Interviewer: The target is bacterial rubrerythrin.

Target sequence: MKRWRCTVCGYVHVGEAPPEKCPNCGAPKEKFELLTATGPDLVDWNKIGVAKGTGFESDLEMQFKGECMEVGMYIAMARQAEREGYPEIAETMKRIAWEEAHHAARFAELLGDVVGESTEENLKKLVEGEAGANRGKKDIATRSKKEGQDAIHDAIHEACKDEARHCMAFYGLLKRYFPQA

Starting minibinder: MRRVFNLTREEAEELYDQAKRYAEYLRRMLDVDIELDDGDEPAVIIDADDPDVFEEMVEFAEYMLEVIR

Here is the predicted structure of the unmutated complex.
Amino acid sequence: MKRWRCTVCGYVHVGEAPPEKCPNCGAPKEKFELLTATGPDLVDWNKIGVAKGTGFESDLEMQFKGECMEVGMYIAMARQAEREGYPEIAETMKRIAWEEAHHAARFAELLGDVVGESTEENLKKLVEGEAGANRGKKDIATRSKKEGQDAIHDAIHEACKDEARHCMAFYGLLKRYFPQA
Amino acid sequence: MRRVFNLTREEAEELYDQAKRYAEYLRRMLDVDIELDDGDEPAVIIDADDPDVFEEMVEFAEYMLEVIR
Repeated sequence: MKRWRCTVCGYVHVGEAPPEKCPNCGAPKEKFELLTATGPDLVDWNKIGVAKGTGFESDLEMQFKGECMEVGMYIAMARQAEREGYPEIAETMKRIAWEEAHHAARFAELLGDVVGESTEENLKKLVEGEAGANRGKKDIATRSKKEGQDAIHDAIHEACKDEARHCMAFYGLLKRYFPQA
Repeated sequence: MRRVFNLTREEAEELYDQAKRYAEYLRRMLDVDIELDDGDEPAVIIDADDPDVFEEMVEFAEYMLEVIR
């Protein structure tokens, strides 16, 4: 497979020919230059699904879920610390929450259940996931509104709108980078 | 290229916020102009020179309006 670099923005395309239009910046195919690889092959330590068949899958699933839960928990606690006037505590909680998010990502990679080996496959999953989340949150928003649970409705409805925006962003990226998808 | 969405005041404010946040995700949306007209005739205006950028932003706006409404 050949590699082509957009001379305008630095995007690297892998294929037998450059794309008609750079999906990152819009530059025409004539702005791409063929790359010749020079340099050592590096060991790839970040293989998707390495934990499959090892007997550690259940452990890693538990750790993945815990790390994901902690991201939301720590951010919520940071908001409380801000309300009480402890900005250093709040900032520390938020920074640690981000570290837990990276732990979760590494465990998801090792498990390989939610992370595919290609960005195109992952984008397709994300489009469907965001669309489903949008529909699910719309249902919750409708029911909470009918029951007069305004705080729940408002939070869920804002998230519902976010899921729609996320879905369209991933869909737009999918169309631009993988136009036959 | 220019598209005007004539909306209620609440819709225009929400669409404007959503469109600005959408454009901030994407490298290619740096050249799109998104305006909120908060006068007597509330509107969101989308203006872009690149036809692909324009079409994508309009498609987003139309989809988002279905979610807002």

Designer: All complexes here are modelled, so the binding outcomes are predictions, not measurements.

Interviewer: Does Y25E, in the binder's first helix, hurt binding?

Designer: The starting binder has no reliable placement on the target, so Y25 has no known partner. Predicted binding is essentially unchanged. Trading the aromatic ring for an acid leaves the placement uncertain, and the parent sequence, our best so far, stays.

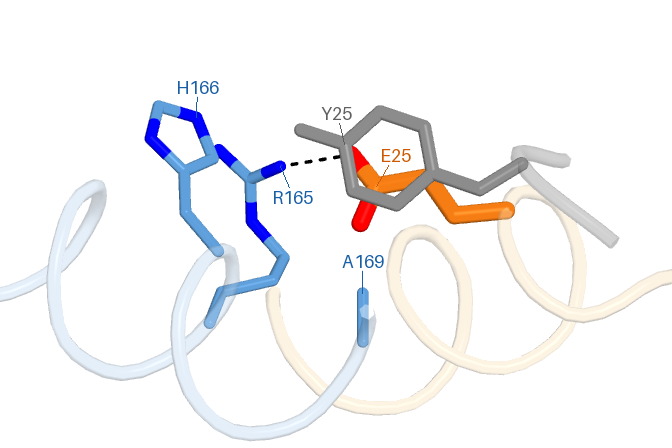
Y25E, with the old side chain in gray, the new one in orange, and target R165, H166 and A169 in blue. In every panel, a dashed line is a polar contact in that particular model; some don't hold up in repeat predictions, and the text doesn't count them.

Interviewer: How does M29L/Y63K alter the interaction?

Designer: Neither M29, in a binder loop, nor Y63, in its second helix, has defined contacts. The modelled interaction stays about the same. Leucine and lysine bring no clear docking, so neither is kept.

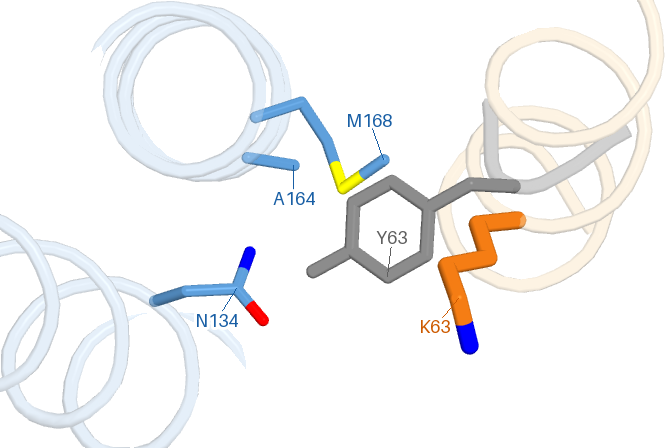
Y63K with target N134, A164 and M168.

Interviewer: Is binding lower or higher after Q18N/R21N/R28K/F60Y?

Designer: These positions span both binder helices and a loop, all without assignable partners. Binding is predicted to be lower. The mutant also lacks a settled position, so contacts cannot explain the drop.

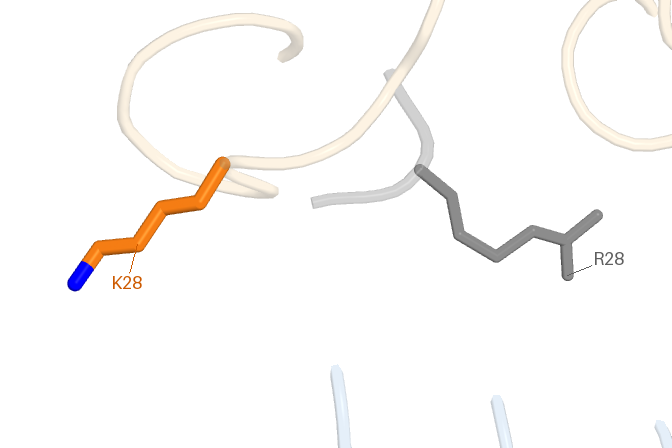
R28K, with the old binder laid onto the new pose and no target residue near enough to draw.

Interviewer: How's binding affected by M64R?

Designer: M64 is in the binder's second helix, its contacts unresolved. The predicted effect is negative. No dependable interface emerges, though this lone edit suggests that the position suits a nonpolar side chain better than a charged one.

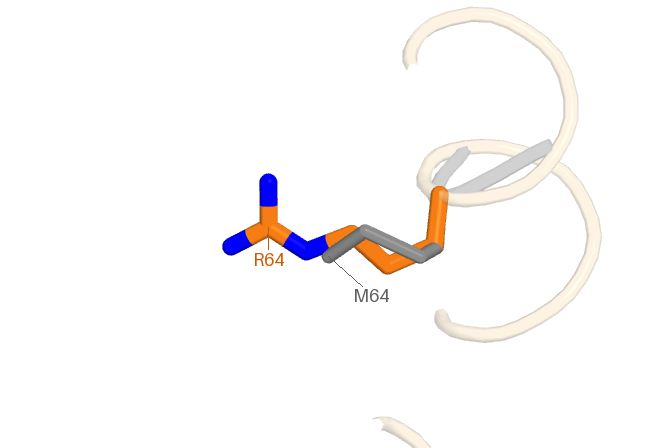
M64R, with the old binder overlaid on the new pose and no target residue within drawing range.

Interviewer: Does R28D/E59Y/Y63I/V67L hurt binding?

Designer: The binder's loop arginine and these second-helix residues have no established partners. Yes, it hurts predicted binding. Docking remains uncertain, and I can't separate the charge reversal from the helix edits.

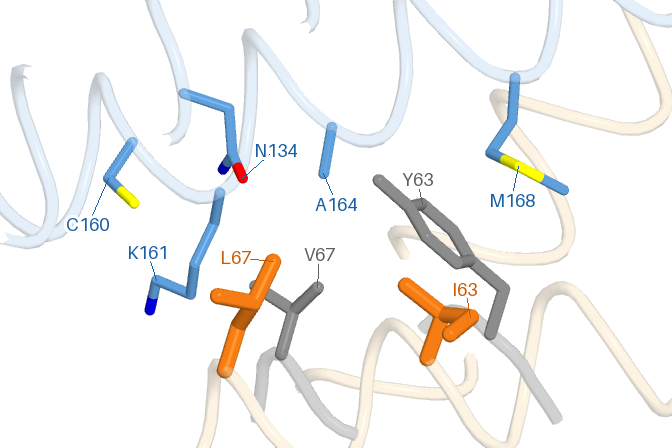
V67L and Y63I with target N134, C160, K161, A164 and M168.

Interviewer: What does E14K/R28Y do to the interaction?

Designer: Binder E14, in the first helix, is as unplaced as R28. The computed interaction is diminished. One edit reverses a charge and the other removes one, but there are no trustworthy contacts to say which matters.

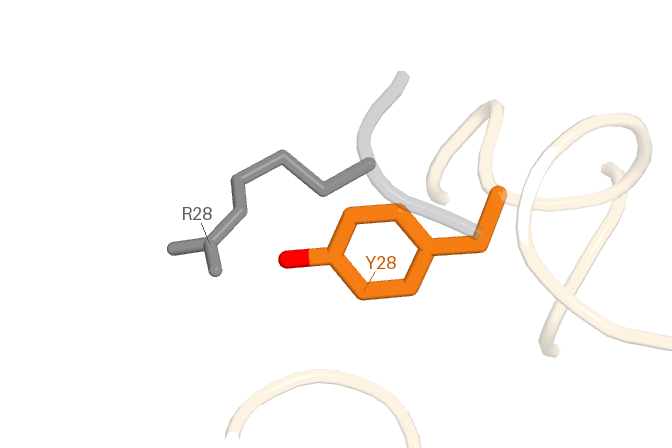
R28Y, with the old binder laid onto the new pose and no target residue close enough to show.

Interviewer: Is binding lower or higher with E14F/Y25F/R28H/Y63A?

Designer: The parent sequence is still the original, so the old contacts are unknown. Predicted binding is lower, again without a clear pose. Every mutant replacing binder R28 has fared worse, which hints that arginine is useful there, but other edits always come with it.

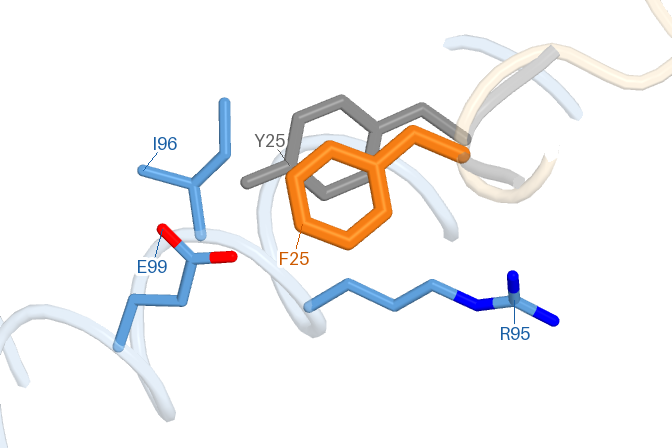
Y25F, with the old binder laid onto the new pose, beside target R95, I96 and E99.

Interviewer: How's binding affected by Q18E/L26F?

Designer: Binder Q18 is in the first helix and L26 in the following loop, neither with a defined partner. Predicted binding improves greatly, and the binder now has a definite pose. Its E18 forms a salt bridge with target R165 and rests against K161, despite the target's acidic E158 and D162 nearby. Binder F26 lies against target A169 and L173.

Charge pairing and a larger ring on a nonpolar patch plausibly anchor the binder on the target's helical surface, though neither edit can be credited alone. This mutant becomes the parent sequence.

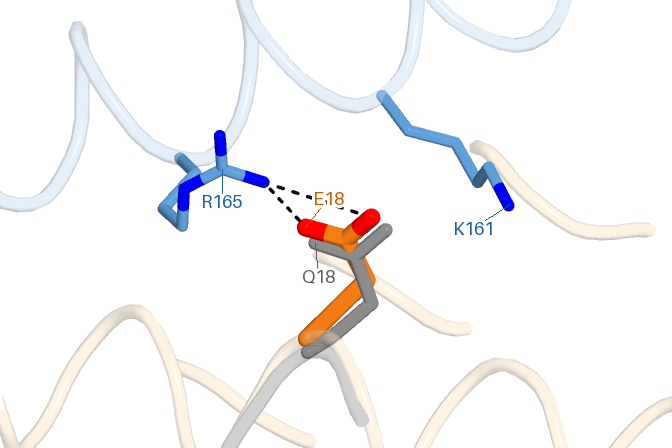
Q18E with target K161 and R165.

Interviewer: Does F60M hurt binding?

Designer: F60, in the binder's second helix, sits against target R165 and M168. No, the edit helps predicted binding. M60 keeps only the M168 contact. Elsewhere, binder E14 gains packing against target K161, and binder Y63 against target C167, while binder E59 loses target M168 and binder V67 loses target A164. Flexible methionine may let the helices settle better than a rigid ring does. The edit is carried forward.

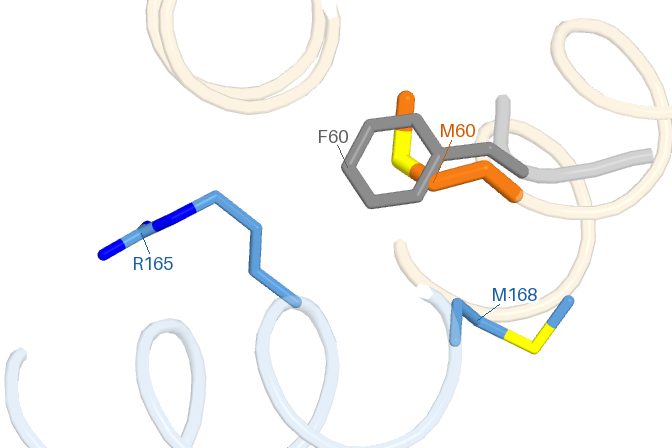
F60M with target R165 and M168.

Interviewer: How does R27Q/L30G/D52E/E59R alter the interaction?

Designer: In the binder's loop, R27 grazes target V8 and C9, and L30 has no lasting contact. In its second helix, D52 has none either, while E59 makes a salt bridge with target K175. The predicted interaction is enhanced.

Binder Q27 now hydrogen-bonds to target N24, and binder R28 makes a backbone-to-backbone hydrogen bond with that same residue. R28 also nestles against target N24 and G26, and its charge is no longer close to that of target R176. Binder G30 stays uninvolved, E52 brushes target K21, and R59 leans on target Y171 in place of the salt bridge. Binder E14 loses its packing against target K161.

A better fit between the two proteins' loops may explain the gain, but no edit is isolated. All four join the parent sequence.

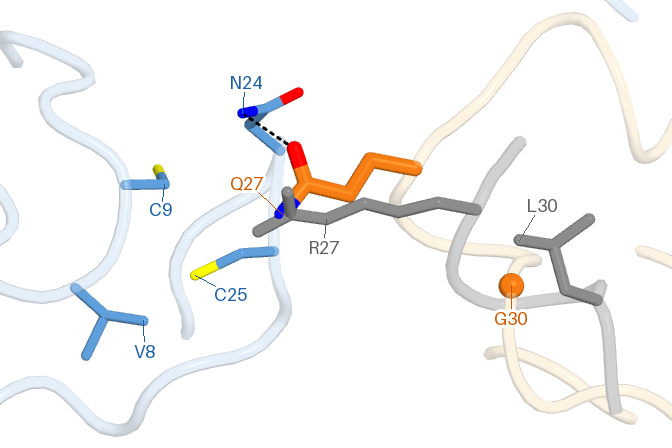
R27Q and L30G with target V8, C9, N24 and C25.

Interviewer: Is binding lower or higher after F26D/R59Y/M60W/Y63M?

Designer: Binder F26 covers target A169 and L173. Along the binder's second helix, R59 meets target Y171, M60 meets target M168, and Y63 spans target A164, C167 and M168. Predicted binding is far lower, and the defined pose disappears. Aspartate on a nonpolar patch is probably costly, and tryptophan may crowd a site where methionine outperforms phenylalanine, but any of the edits could contribute. None is kept.

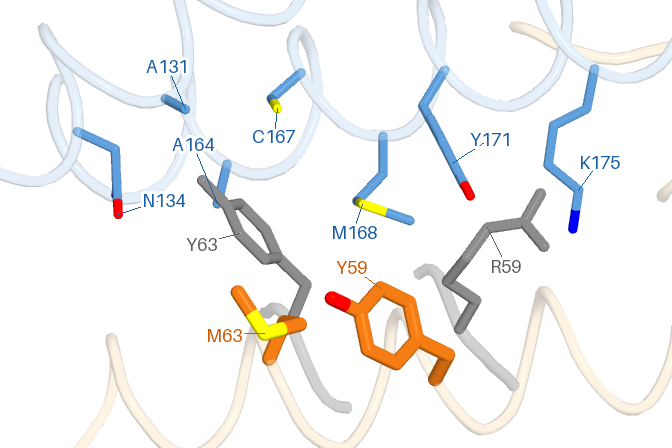
Y63M and R59Y with target A131, N134, A164, C167, M168, Y171 and K175.

Interviewer: How's binding affected by E14Y/R21Y, both in the first helix?

Designer: Binder E14 hydrogen-bonds to target H157 and forms a salt bridge with K161, near the target's like-charged E158. Binder R21 lies against target R165 despite their shared positive charge. The predicted effect is strongly negative, leaving no reliable placement. Losing the salt bridge or adding bulky rings could be responsible. The parent sequence stays.

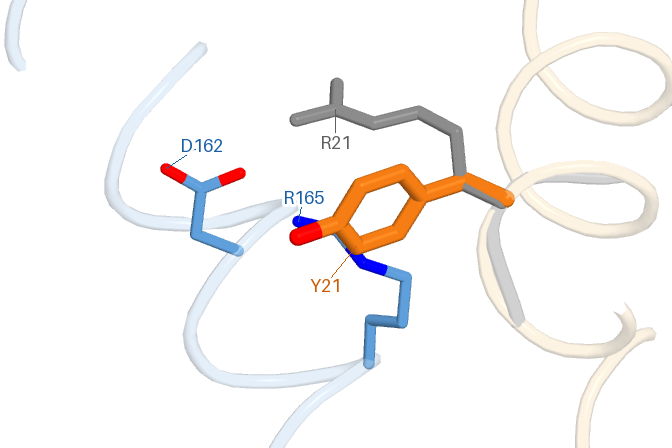
R21Y, with the mutant laid onto the earlier design's pose, beside target D162 and R165.

Interviewer: Does Y25F/Q27H/V67E/I68K hurt binding?

Designer: Binder Y25 hydrogen-bonds to target R165 and presses against it and A169, while binder Q27 bonds to target N24. At the end of the binder's second helix, V67 touches target C160 and K161, with a backbone hydrogen bond to target K138, and I68 skims target H157 and K161.

Yes, it badly hurts predicted binding, and docking becomes uncertain. Phenylalanine lacks tyrosine's hydrogen-bonding hydroxyl, and glutamate puts a charge where valine packs. Either could matter, as could the other edits, and all are dropped.

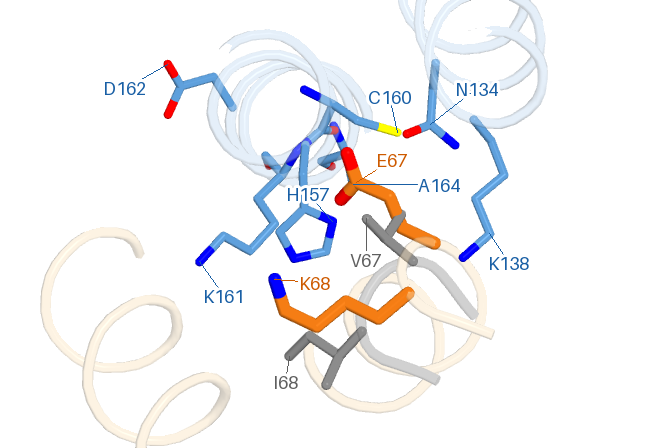
V67E and I68K, with the mutant laid onto the earlier design's pose, beside target N134, K138, H157, C160, K161, D162 and A164.

Interviewer: How does E24D change the interaction?

Designer: E24, in the binder's first helix, makes no consistent contact with the target. The predicted interaction is essentially unaltered. D24 makes none either, which probably explains why a shorter acid is tolerated. Binder E66 gains a backbone hydrogen bond to target K138 without clear benefit, so the parent sequence keeps E24.

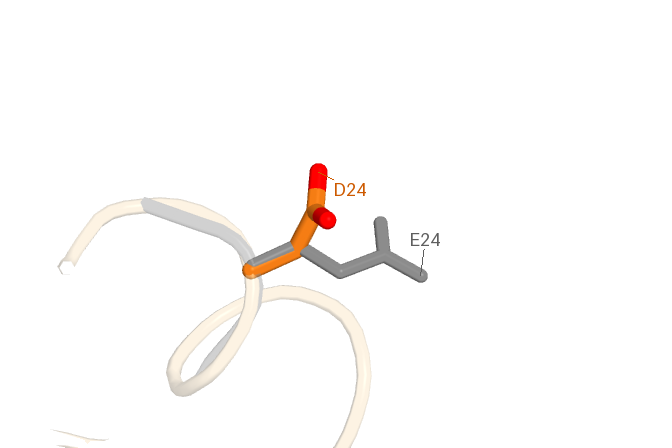
E24D, with no target residue near enough to draw.

Interviewer: Is binding lower or higher after E18R/F26H?

Designer: Binder E18 pairs with target R165 and touches K161, while binder F26 rests on target A169 and L173. Binding is predicted to be far lower, with no dependable pose. Arginine might suit the target's nearby E158 and D162, but it would also face the positive K161 and R165, and histidine is more polar than phenylalanine. Both edits may contribute, and neither is retained.

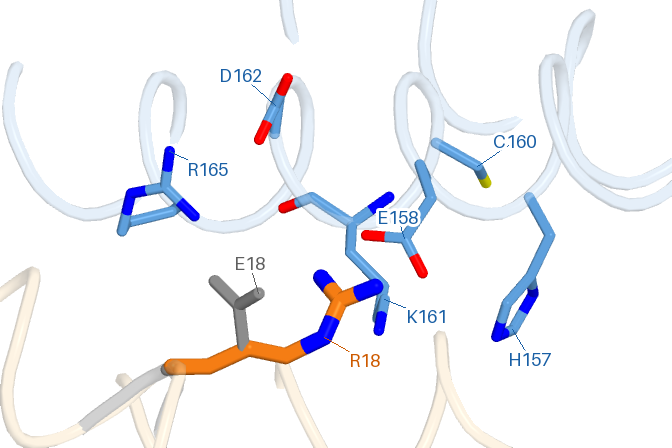
E18R, with the mutant laid onto the earlier design's pose, beside target H157, E158, C160, K161, D162 and R165.

Interviewer: Which design is best overall?

Designer: The one carrying Q18E/L26F, F60M and R27Q/L30G/D52E/E59R. It has a confidently modelled interface and is predicted to bind far better than the start.

Final sequence: MRRVFNLTREEAEELYDEAKRYAEYFQRMGDVDIELDDGDEPAVIIDADDPEVFEEMVRMAEYMLEVIR

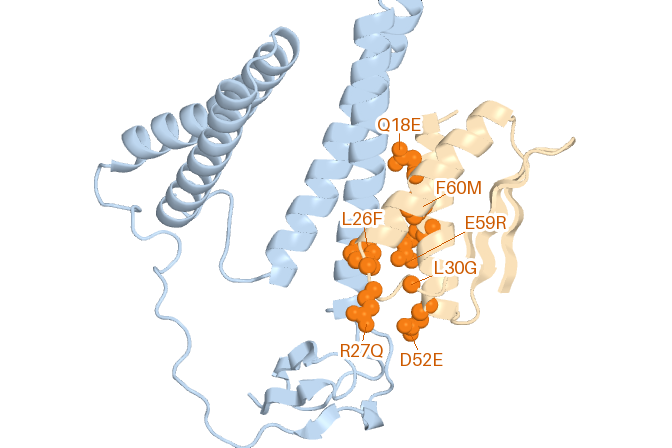
The whole final complex, with the target pale blue, the binder pale orange, and side chains that differ from the start as orange spheres.

Interviewer: What does this target want from a binder?

Designer: The predictions favor an acid at binder position 18, facing target K161 and R165, together with a nonpolar ring at binder position 26, over target A169 and L173. Around target A164 and M168, they favor packing from binder Y22, M60, Y63 and M64, with methionine preferred to phenylalanine at 60. Binder V67 extends that surface to target C160, and binder R59 reaches target Y171.

Polar contacts complete the modelled interface: binder E14 with target H157 and K161, binder Y25 with target R165, and binder Q27 and the R28 backbone with target N24. The binder's unedited D50 and E56 form salt bridges with target K21 and R176, respectively.

The predictions disfavor arginine at binder position 64, at least in the starting sequence. With less certainty, because the edits come in groups, they also argue against a polar residue at 26, a positive charge at 18, a charge at 67, and giving up the hydrogen bonds of E14 and Y25.